**Supplementary Note: Sequence changes in a minibinder against ribosome maturation factor RimM**

The most distinctive residue of this site is a lone tryptophan, set in a strand beside an acidic neighbour. The target is RimM from *Negativicoccus succinicivorans*, a protein that assists assembly of the small ribosomal subunit. All structures and binding outcomes below are computed; none has been confirmed by measurement.

Target sequence: MSTDMLVVGRIVAAHGVRGEVRLKPDTDRPEMLTALPHLYLGGNRYQIQSARFHKQMLIVQFKGITDRNAADALIGLWAELPREELPPRAQGQFYIVDLVGMEVVTESGTVLGTLQDVLQPGANDVFVVRGECEEILVPALKRVVSDIDLDAKRLTVTDEFWANYHEN

Starting binder, 64 residues: MTKKEKKLYELVKKEFKEFAKLNKILIGEIYYTEEQIDKAVISYVERRFNRKKRKKRLKLTKIN

This is the structural model for those sequences.
């Protein structure tokens, strides 16, 4: 069983007197939250009875949380999901949690290092690969990243990229 | 920023600038403003040196 929990938001306030809470989204995909059947708050699973957006916040009614006191007890808790309960990804998209830790190799078999992080500066994303001596930055482009094998935990970059990437 | 953090920041910022030149050669044009570079590198350094694991966020990347 996977133990990786991913934050999707945080309970920041009670909403009204009937047990609703305000959840501030903390994810690239806040729109997915309105369709979820449950969330984990403080490690416990809560069934969602309803969820709707209001001014960049999600107003959520959880089953069994029916008054202000019960709602107040949830304030401050992180809303999480385990990796395996995330919705399917679209083709060409990858959950960053699945990529961190992958071995990065060239098409010819040279091991460059381990994918450490993904930078999102605003244009194309950049994979940070940590080798023995230094960080290697790999653009998230099909011309550069020729294969991603999630089962083998291996990301392959083109030999063209590596031939042009070398120290001065 | 601590001394170690500043050292990593400067190293990765330098690598990012070389990376931007390389991408221009390989695929034509990818443009990052200095502000975009700075924010990304600072964020990476903060994540790298956070000894108590920050909670993992649900984030996706796209291969263009």
């Amino acid at each position: 069983m996977s133990t990786d929990m991913l934050v999707v938001g945080r309970i920041v306030a009670a909403h009204g007197v009937r047990g609703e809470v305000r959840l501030k989204p903390d994810t690239d995909r806040p729109e997915m939250l309105t369709a979820l059947p449950h969330l984990y708050l403080g490690g416990n699973r809560y069934q969602i009875q309803s969820a709707r957006f209001h001014k960049q916040m999600l107003i959520v009614q959880f089953k069994g949380i029916t008054d202000r006191n019960a709602a107040d007890a949830l304030i401050g808790l992180w809303a999480e999901l385990p990796r395996e309960e995330l919705p399917p990804r679209a083709q060409g998209q990858f959950y960053i949690v699945d990529l961190v830790g992958m071995e990065v190799v060239t098409e010819s078999g040279t091991v460059l290092g381990t994918l450490q992080d993904v930078l999102q500066p605003g244009a194309n994303d950049v994979f940070v690969v940590r080798g023995e001596c230094e960080e290697i930055l790999v653009p998230a482009l099909k011309r550069v990243v020729s294969d991603i094998d999630l089962d083998a935990k291996r990301l392959t970059v083109t030999d063209e990229f590596w031939a042009n990437y070398h120290e001065n | 920023m601590t001394k170690k953090e500043k050292k990593l920041y400067e190293l990765v910022k330098k690598e990012f600038k070389e990376f931007a030149k390389l991408n221009k050669i390989l695929i034509g044009e990818i443009y990052y403003t200095e502000e975009q570079i700075d924010k990304a590198v600072i964020s990476y350094v903060e994540r790298r040196f956070n000894r108590k694991k920050r909670k993992k966020r649900l984030k996706l990347t796209k291969i263009n």

The tryptophan is target Trp78, and its acidic neighbour is Glu80. Elsewhere the site combines a greasy surface (Leu119, Val126, Leu137) with charged residues such as Asp117, Arg130 and Glu135. The binder covers it with two helices and a C-terminal segment. Each mutant below is compared with the running best, which is at first the starting binder.

1. The first mutant carries one change near the C-terminus, lysine 62 to serine. It is predicted to be harmless, and the running best stays as it is. Lys62 lies along target Gln93. Ser62 makes only light contact with Gln93 and its surroundings, and three contacts of helix 1 with the target also disappear. The small effect suggests that Lys62 contributes little through its side chain.

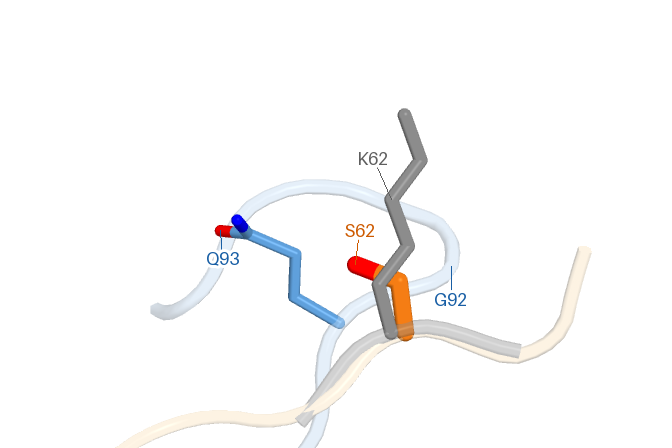
Close-up of lysine 62 to serine, with the old side chain in gray, the new one in orange and target residues Gly92 and Gln93 in blue. Throughout, dashed lines are the polar contacts of just the one model drawn; a bond that most other predictions lack is treated as absent in the text.

2. The next mutant pairs two changes in helix 2, glutamine 36 to leucine and arginine 48 to lysine. Predicted affinity decreases, so neither is kept. The Gln36 side chain hydrogen-bonds to the backbone of target Pro121; Leu36 cannot, and only grazes that proline. Lys48 keeps the salt bridge to target Glu135 but loses Arg48's contact with Arg130. The lost hydrogen bond may matter, though the pair does not show which change hurts.

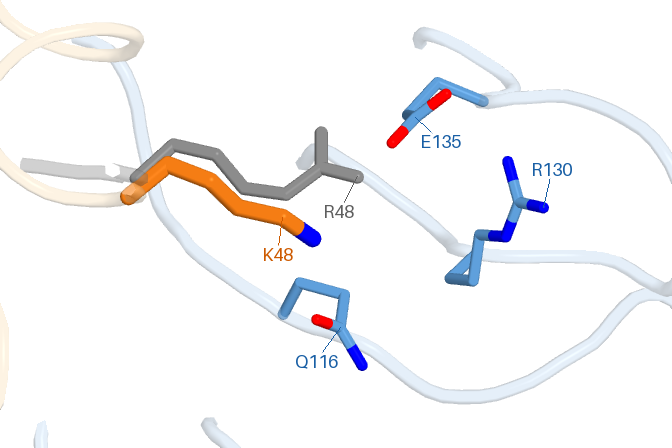
Close-up of arginine 48 to lysine, with target residues Gln116, Arg130 and Glu135.

3. Here isoleucine 27, in the loop after helix 1, changes to glycine. The change is predicted to be helpful and is carried forward. Ile27 rests against target Leu141 and Arg143, and Gly27 gives up nearly all of that. Its neighbours gain instead: Leu26 reaches Val144, Ile30 reaches Ala123, and Tyr32 adds a hydrogen bond to the Asn124 side chain. Perhaps the small, flexible glycine lets this loop settle more favourably.

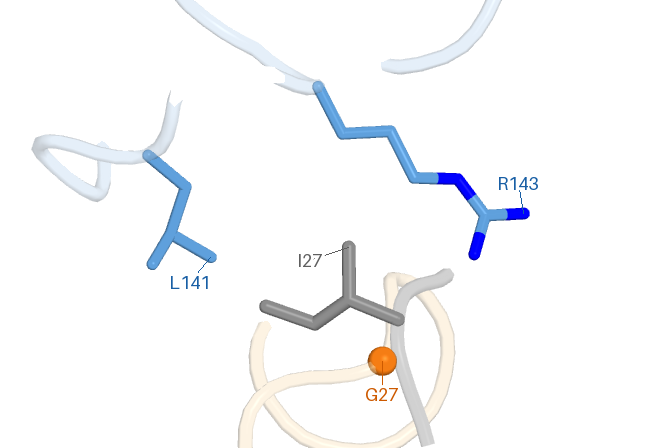
Close-up of isoleucine 27 to glycine, with target residues Leu141 and Arg143.

4. This mutant changes the adjacent loop residue, glycine 28 to arginine. Predicted affinity is essentially unchanged, and the change is not kept. Gly28 has only slight contact with target Leu141, whereas Arg28 lies firmly against it. Meanwhile, Leu26 loses its contacts with Val144, Glu160 and Phe161. The gain and the losses may roughly cancel.

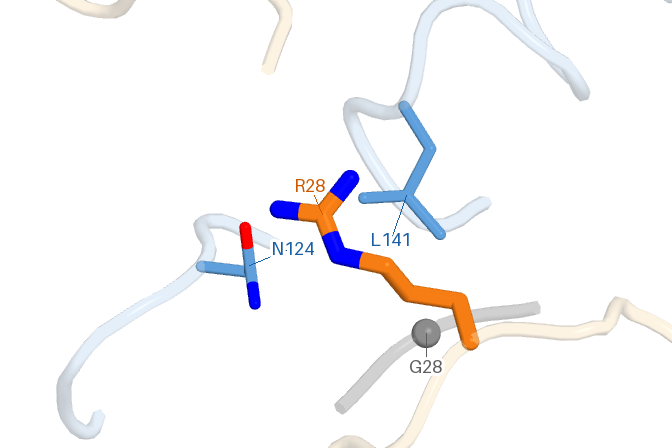
Close-up of glycine 28 to arginine, with target residues Asn124 and Leu141.

5. Two changes come together, leucine 22 to lysine in helix 1 and tyrosine 32 to phenylalanine in the following loop. The pair is expected to hurt and is dropped. Leu22 sits among target Phe161, Asn164 and Tyr165; Lys22 keeps only Tyr165, with a new hydrogen bond to its backbone. Phe32 still touches Pro121 but loses both of Tyr32's hydrogen bonds to Asn124, as it has no hydroxyl. Either change could be responsible.

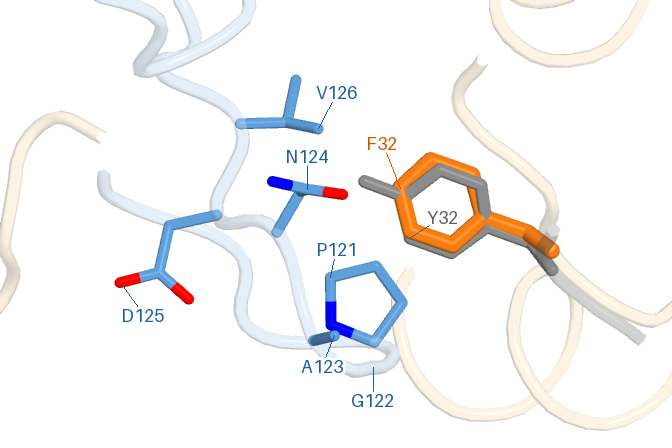
Close-up of tyrosine 32 to phenylalanine, with target residues including Pro121, Ala123, Asn124 and Val126.

6. Position 22 is revisited with leucine to valine, alongside lysine 59 to arginine in the C-terminal segment. Predicted affinity increases, and both changes join the running best. Val22 keeps all three of Leu22's target contacts. Arg59 preserves the backbone pairing with target Ile96 and adds a salt bridge to Asp117 and a side-chain hydrogen bond to the Val118 backbone. These polar additions are a plausible source of the gain, though the two changes are not tested apart.

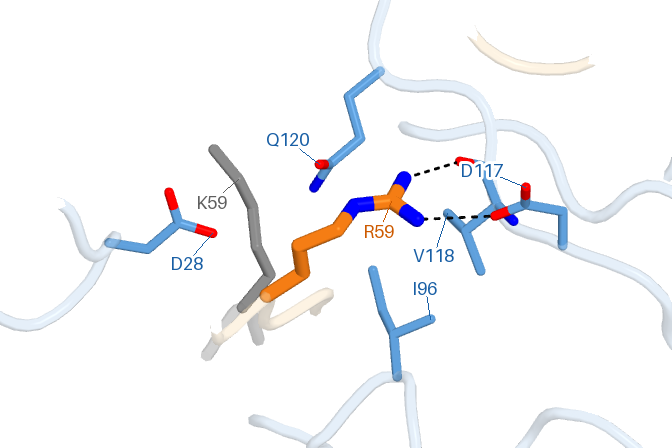
Close-up of lysine 59 to arginine, with target residues Asp28, Ile96, Asp117, Val118 and Gln120.

7. The next pair is glutamate 29 to glycine, in the loop, and isoleucine 63 to tyrosine, near the C-terminus. Together they are predicted to be harmless and are not kept. Glu29 has just a faint contact with target Asn124, which Gly29 loses. Tyr63 stays in the greasy patch of Phe94, Leu141, Val145 and Ile148, giving up only Phe127. So much shared contact fits the lack of effect.

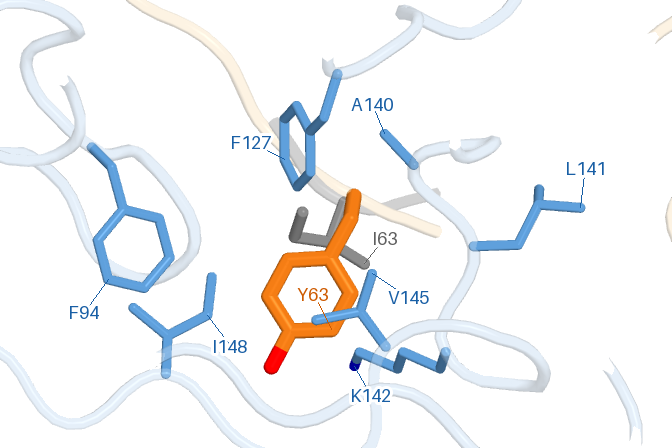
Close-up of isoleucine 63 to tyrosine, with target residues including Phe94, Phe127, Leu141 and Ile148.

8. Lysine 55, in the loop facing the target's tryptophan, changes to phenylalanine. No real change in affinity is predicted, and the running best stands. Lys55 lies against target Val7 and Trp78 and forms a salt bridge with Glu80. Phe55 holds no lasting contact with the target. The contacts alone would suggest a loss, so they do not explain this result.

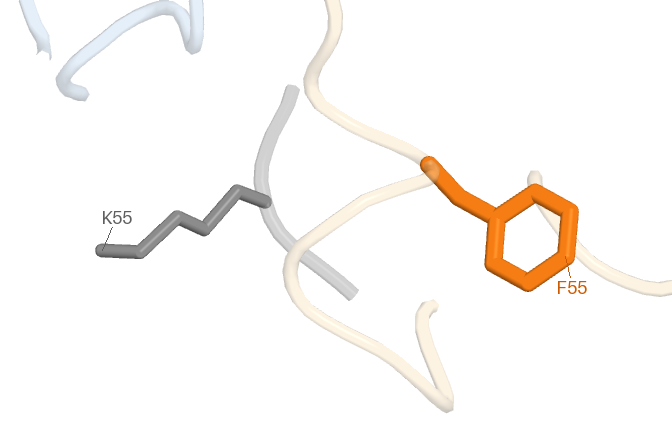
Close-up of lysine 55 to phenylalanine, with the old binder laid onto the new pose and no target residue near enough to be drawn.

9. In the middle of helix 1, phenylalanine 16 changes to isoleucine. Predicted affinity decreases sharply, and the change is rejected. Phe16 fills the space between target Leu119, Val126 and Leu137. Ile16 touches only Leu119 and Leu137, and lightly, while Glu15 also loses its hydrogen bond to Tyr165. The likely reason is size: isoleucine is smaller than phenylalanine and leaves this greasy surface poorly covered.

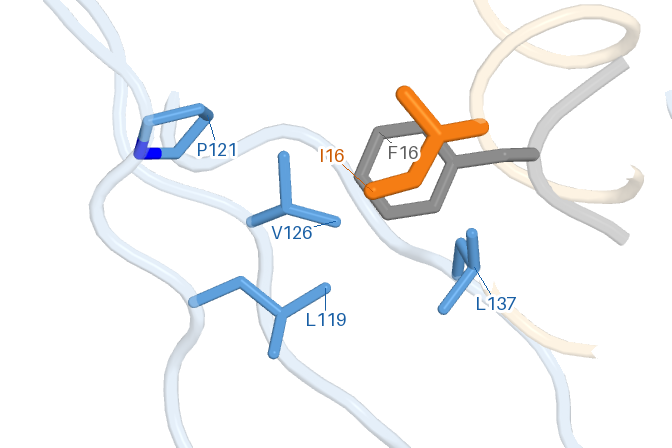
Close-up of phenylalanine 16 to isoleucine, with target residues Leu119, Pro121, Val126 and Leu137.

10. This mutant joins glutamate 15 to isoleucine, in helix 1, with asparagine 64 to leucine, at the C-terminus. The pair is predicted to make no difference and is left out. Glu15 hydrogen-bonds to target Tyr165 but sits near the equally negative Glu134; Ile15 loses both features and rests on Glu135 and Leu137. Leu64 retains the backbone pairing with Ala140 and touches Asn124. Relief of the charge clash may offset the lost hydrogen bond.

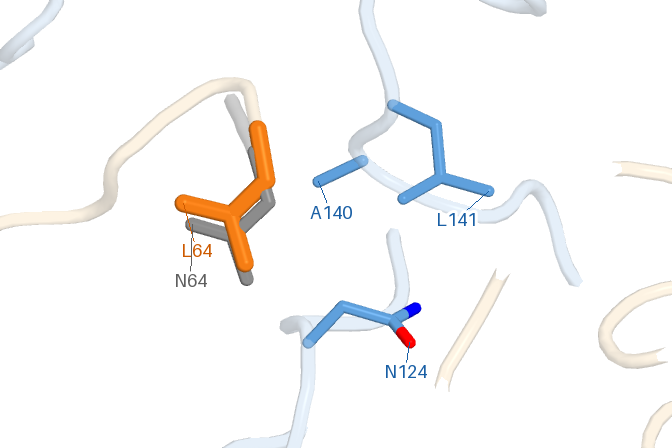
Close-up of asparagine 64 to leucine, with target residues Asn124, Ala140 and Leu141.

11. Tyrosine 44, in helix 2, changes to arginine together with arginine 59 to asparagine. The combination is predicted to be strongly harmful, and neither change is kept. Arg44 holds Leu119 and gains a salt bridge with target Glu135 but leaves Asp117 and Val128. Asn59 loses the salt bridge to Asp117 and the hydrogen bond to the Val118 backbone, turning to Asp28 and Gln120 instead. Uncharged asparagine cannot replace that salt bridge, but the loss cannot be assigned to one position.

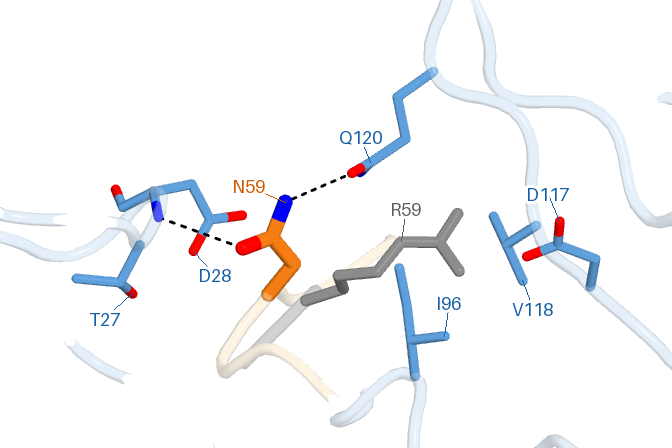
Close-up of arginine 59 to asparagine, with target residues including Asp28, Ile96, Asp117, Val118 and Gln120.

12. Glutamate 29 is changed again, this time to phenylalanine. This too is predicted to be harmless, and the running best is unchanged. The faint touch of Glu29 on target Asn124 vanishes, Phe29 finds no stable partner, and Tyr32 loses contact with Ala123. The position seems to lie too far out for its side chain to matter much.

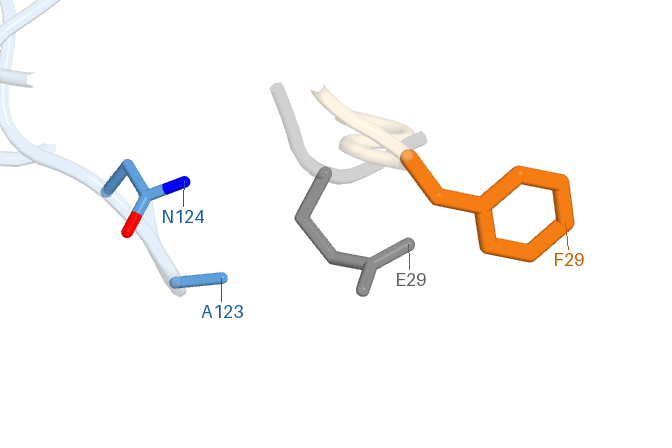
Close-up of glutamate 29 to phenylalanine, with target residues Ala123 and Asn124.

13. Two neighbours in helix 1 change at once, glutamate 18 to lysine and phenylalanine 19 to methionine. The pair is expected to help and is carried forward. Glu18 leans on target Tyr165; Lys18 does too, and adds a hydrogen bond to its backbone and contact with Asn168. Met19 keeps Phe19's greasy partners Val126, Leu137 and Pro139. The new contacts of Lys18 may account for the gain, but the pair leaves this open.

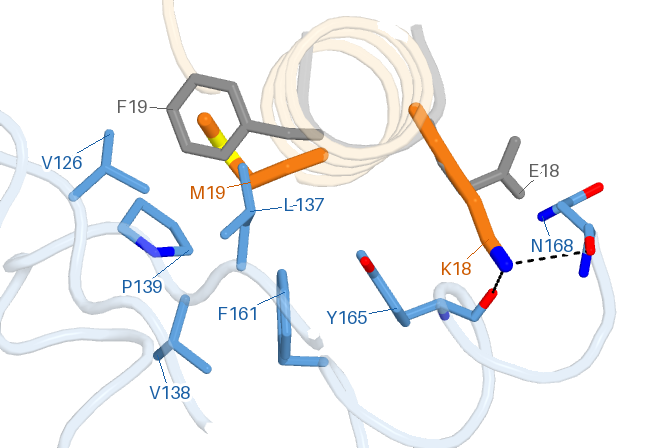
Close-up of glutamate 18 to lysine and phenylalanine 19 to methionine, with target residues including Val126, Leu137, Pro139, Tyr165 and Asn168.

14. Arginine 57, in the loop before the C-terminal strand, changes to lysine. Predicted affinity holds steady, and the change is not adopted. Arg57 forms salt bridges with target Asp26 and Asp28, while Lys57 keeps only the one to Asp26. Retaining the positive charge beside these acids probably preserves most of the benefit.

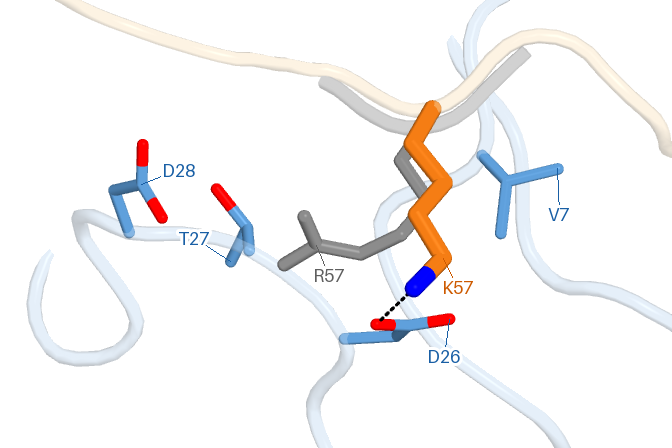
Close-up of arginine 57 to lysine, with target residues Val7, Asp26, Thr27 and Asp28.

15. Glutamate 15 now changes to glutamine. The effect is predicted to be neutral, and the running best remains. Gln15 keeps the hydrogen bond to target Tyr165 and the contact with Leu137, removes the like charge near Glu134, and adds a hydrogen bond to the Glu135 backbone. These contacts look better on paper, yet no gain is predicted, and they do not explain why.

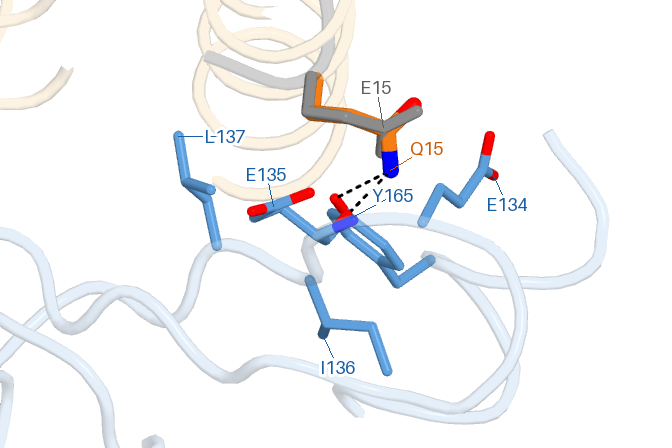
Close-up of glutamate 15 to glutamine, with target residues including Glu134, Glu135, Leu137 and Tyr165.

16. Leucine 58, just ahead of the C-terminal strand, changes to lysine. This is predicted to be harmful and is discarded. Leu58 is buried among target Leu6, Val8, Met32, Leu86 and Tyr95. Lys58 keeps the backbone pairing with Val7 but loses all of those side-chain contacts. A charged side chain is poorly suited to so greasy a pocket.

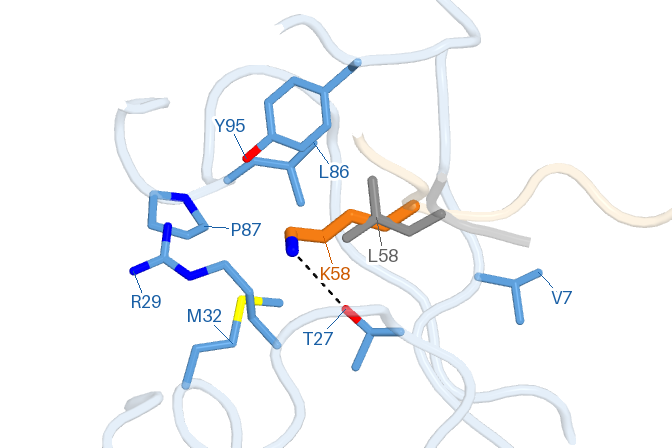
Close-up of leucine 58 to lysine, with target residues including Val7, Met32, Leu86 and Tyr95.

17. Helix 2 takes two changes, tyrosine 44 to valine and arginine 48 to glutamate. Predicted affinity decreases, and both are set aside. Val44 keeps Leu119 but loses target Asp117, Val128 and the hydrogen bond to Glu135. Glu48 trades partners, forming a salt bridge with Arg130 while facing the like charge of Glu135. Valine's smaller, nonpolar side chain may contribute, but the two effects cannot be separated.

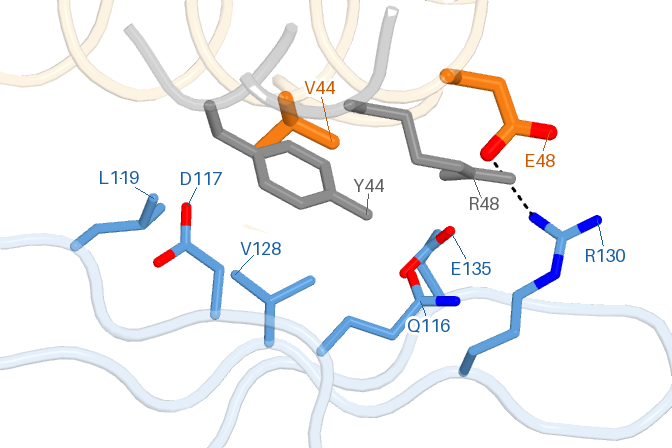
Close-up of tyrosine 44 to valine and arginine 48 to glutamate, with target residues including Asp117, Leu119, Val128, Arg130 and Glu135.

18. Isoleucine 63 changes to valine. The change is predicted to be harmless, and the running best is retained. Val63 still meets target Phe127, Ala140, Leu141 and Lys142 but no longer reaches Phe94 or Ile148. Valine is only slightly smaller and equally greasy, which fits the small effect.

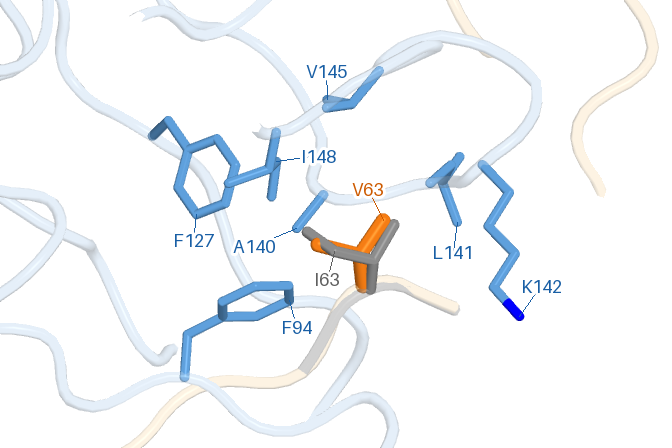
Close-up of isoleucine 63 to valine, with target residues including Phe94, Phe127, Leu141 and Ile148.

The overall best is therefore the mutant of paragraph 13. It differs from the starting binder by valine 22, glycine 27, arginine 59, lysine 18 and methionine 19, and its predicted affinity is far higher.

Final binder: MTKKEKKLYELVKKEFKKMAKVNKILGGEIYYTEEQIDKAVISYVERRFNRKKRKKRLRLTKIN

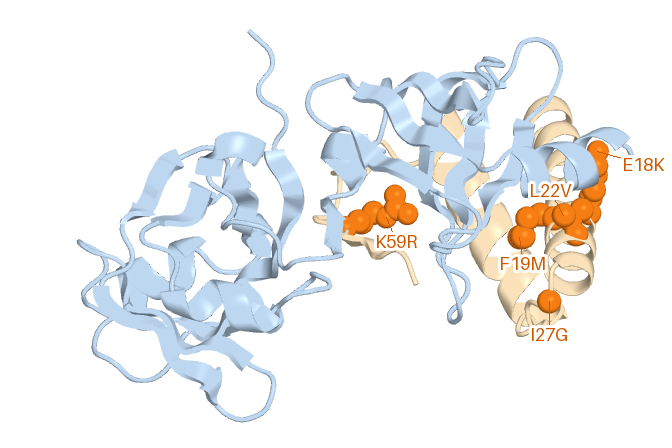
The whole final complex, with the target in pale blue, the binder in pale orange and the side chains that differ from the start as orange spheres.

**What this target wants from a binder**

The predictions favour a large aromatic at position 16, against Leu119, Val126 and Leu137, and a greasy side chain at 58, in the pocket around Met32 and Tyr95. These are the clearest lessons, since each harmful change was tested alone. Arginine at 59, facing Asp117, appears in a helpful pair, and its loss in a strongly harmful one. Tyrosine at 44 looks valuable, as both replacements fall in harmful pairs. Gln36, Tyr32 and Arg48 probably deserve keeping for the same, weaker reason. At 22, valine appears in a helpful pair and lysine in a harmful one, which hints at a greasy preference. Glycine at 27 is favoured on its own; lysine 18 and methionine 19 are favoured only together.

Positions 15, 28, 29, 55, 57, 62 and 63 tolerate the changes tried, so they offer room for other needs. Above all, the predictions advise against shrinking the aromatic at 16 or placing a charge in the pocket at 58.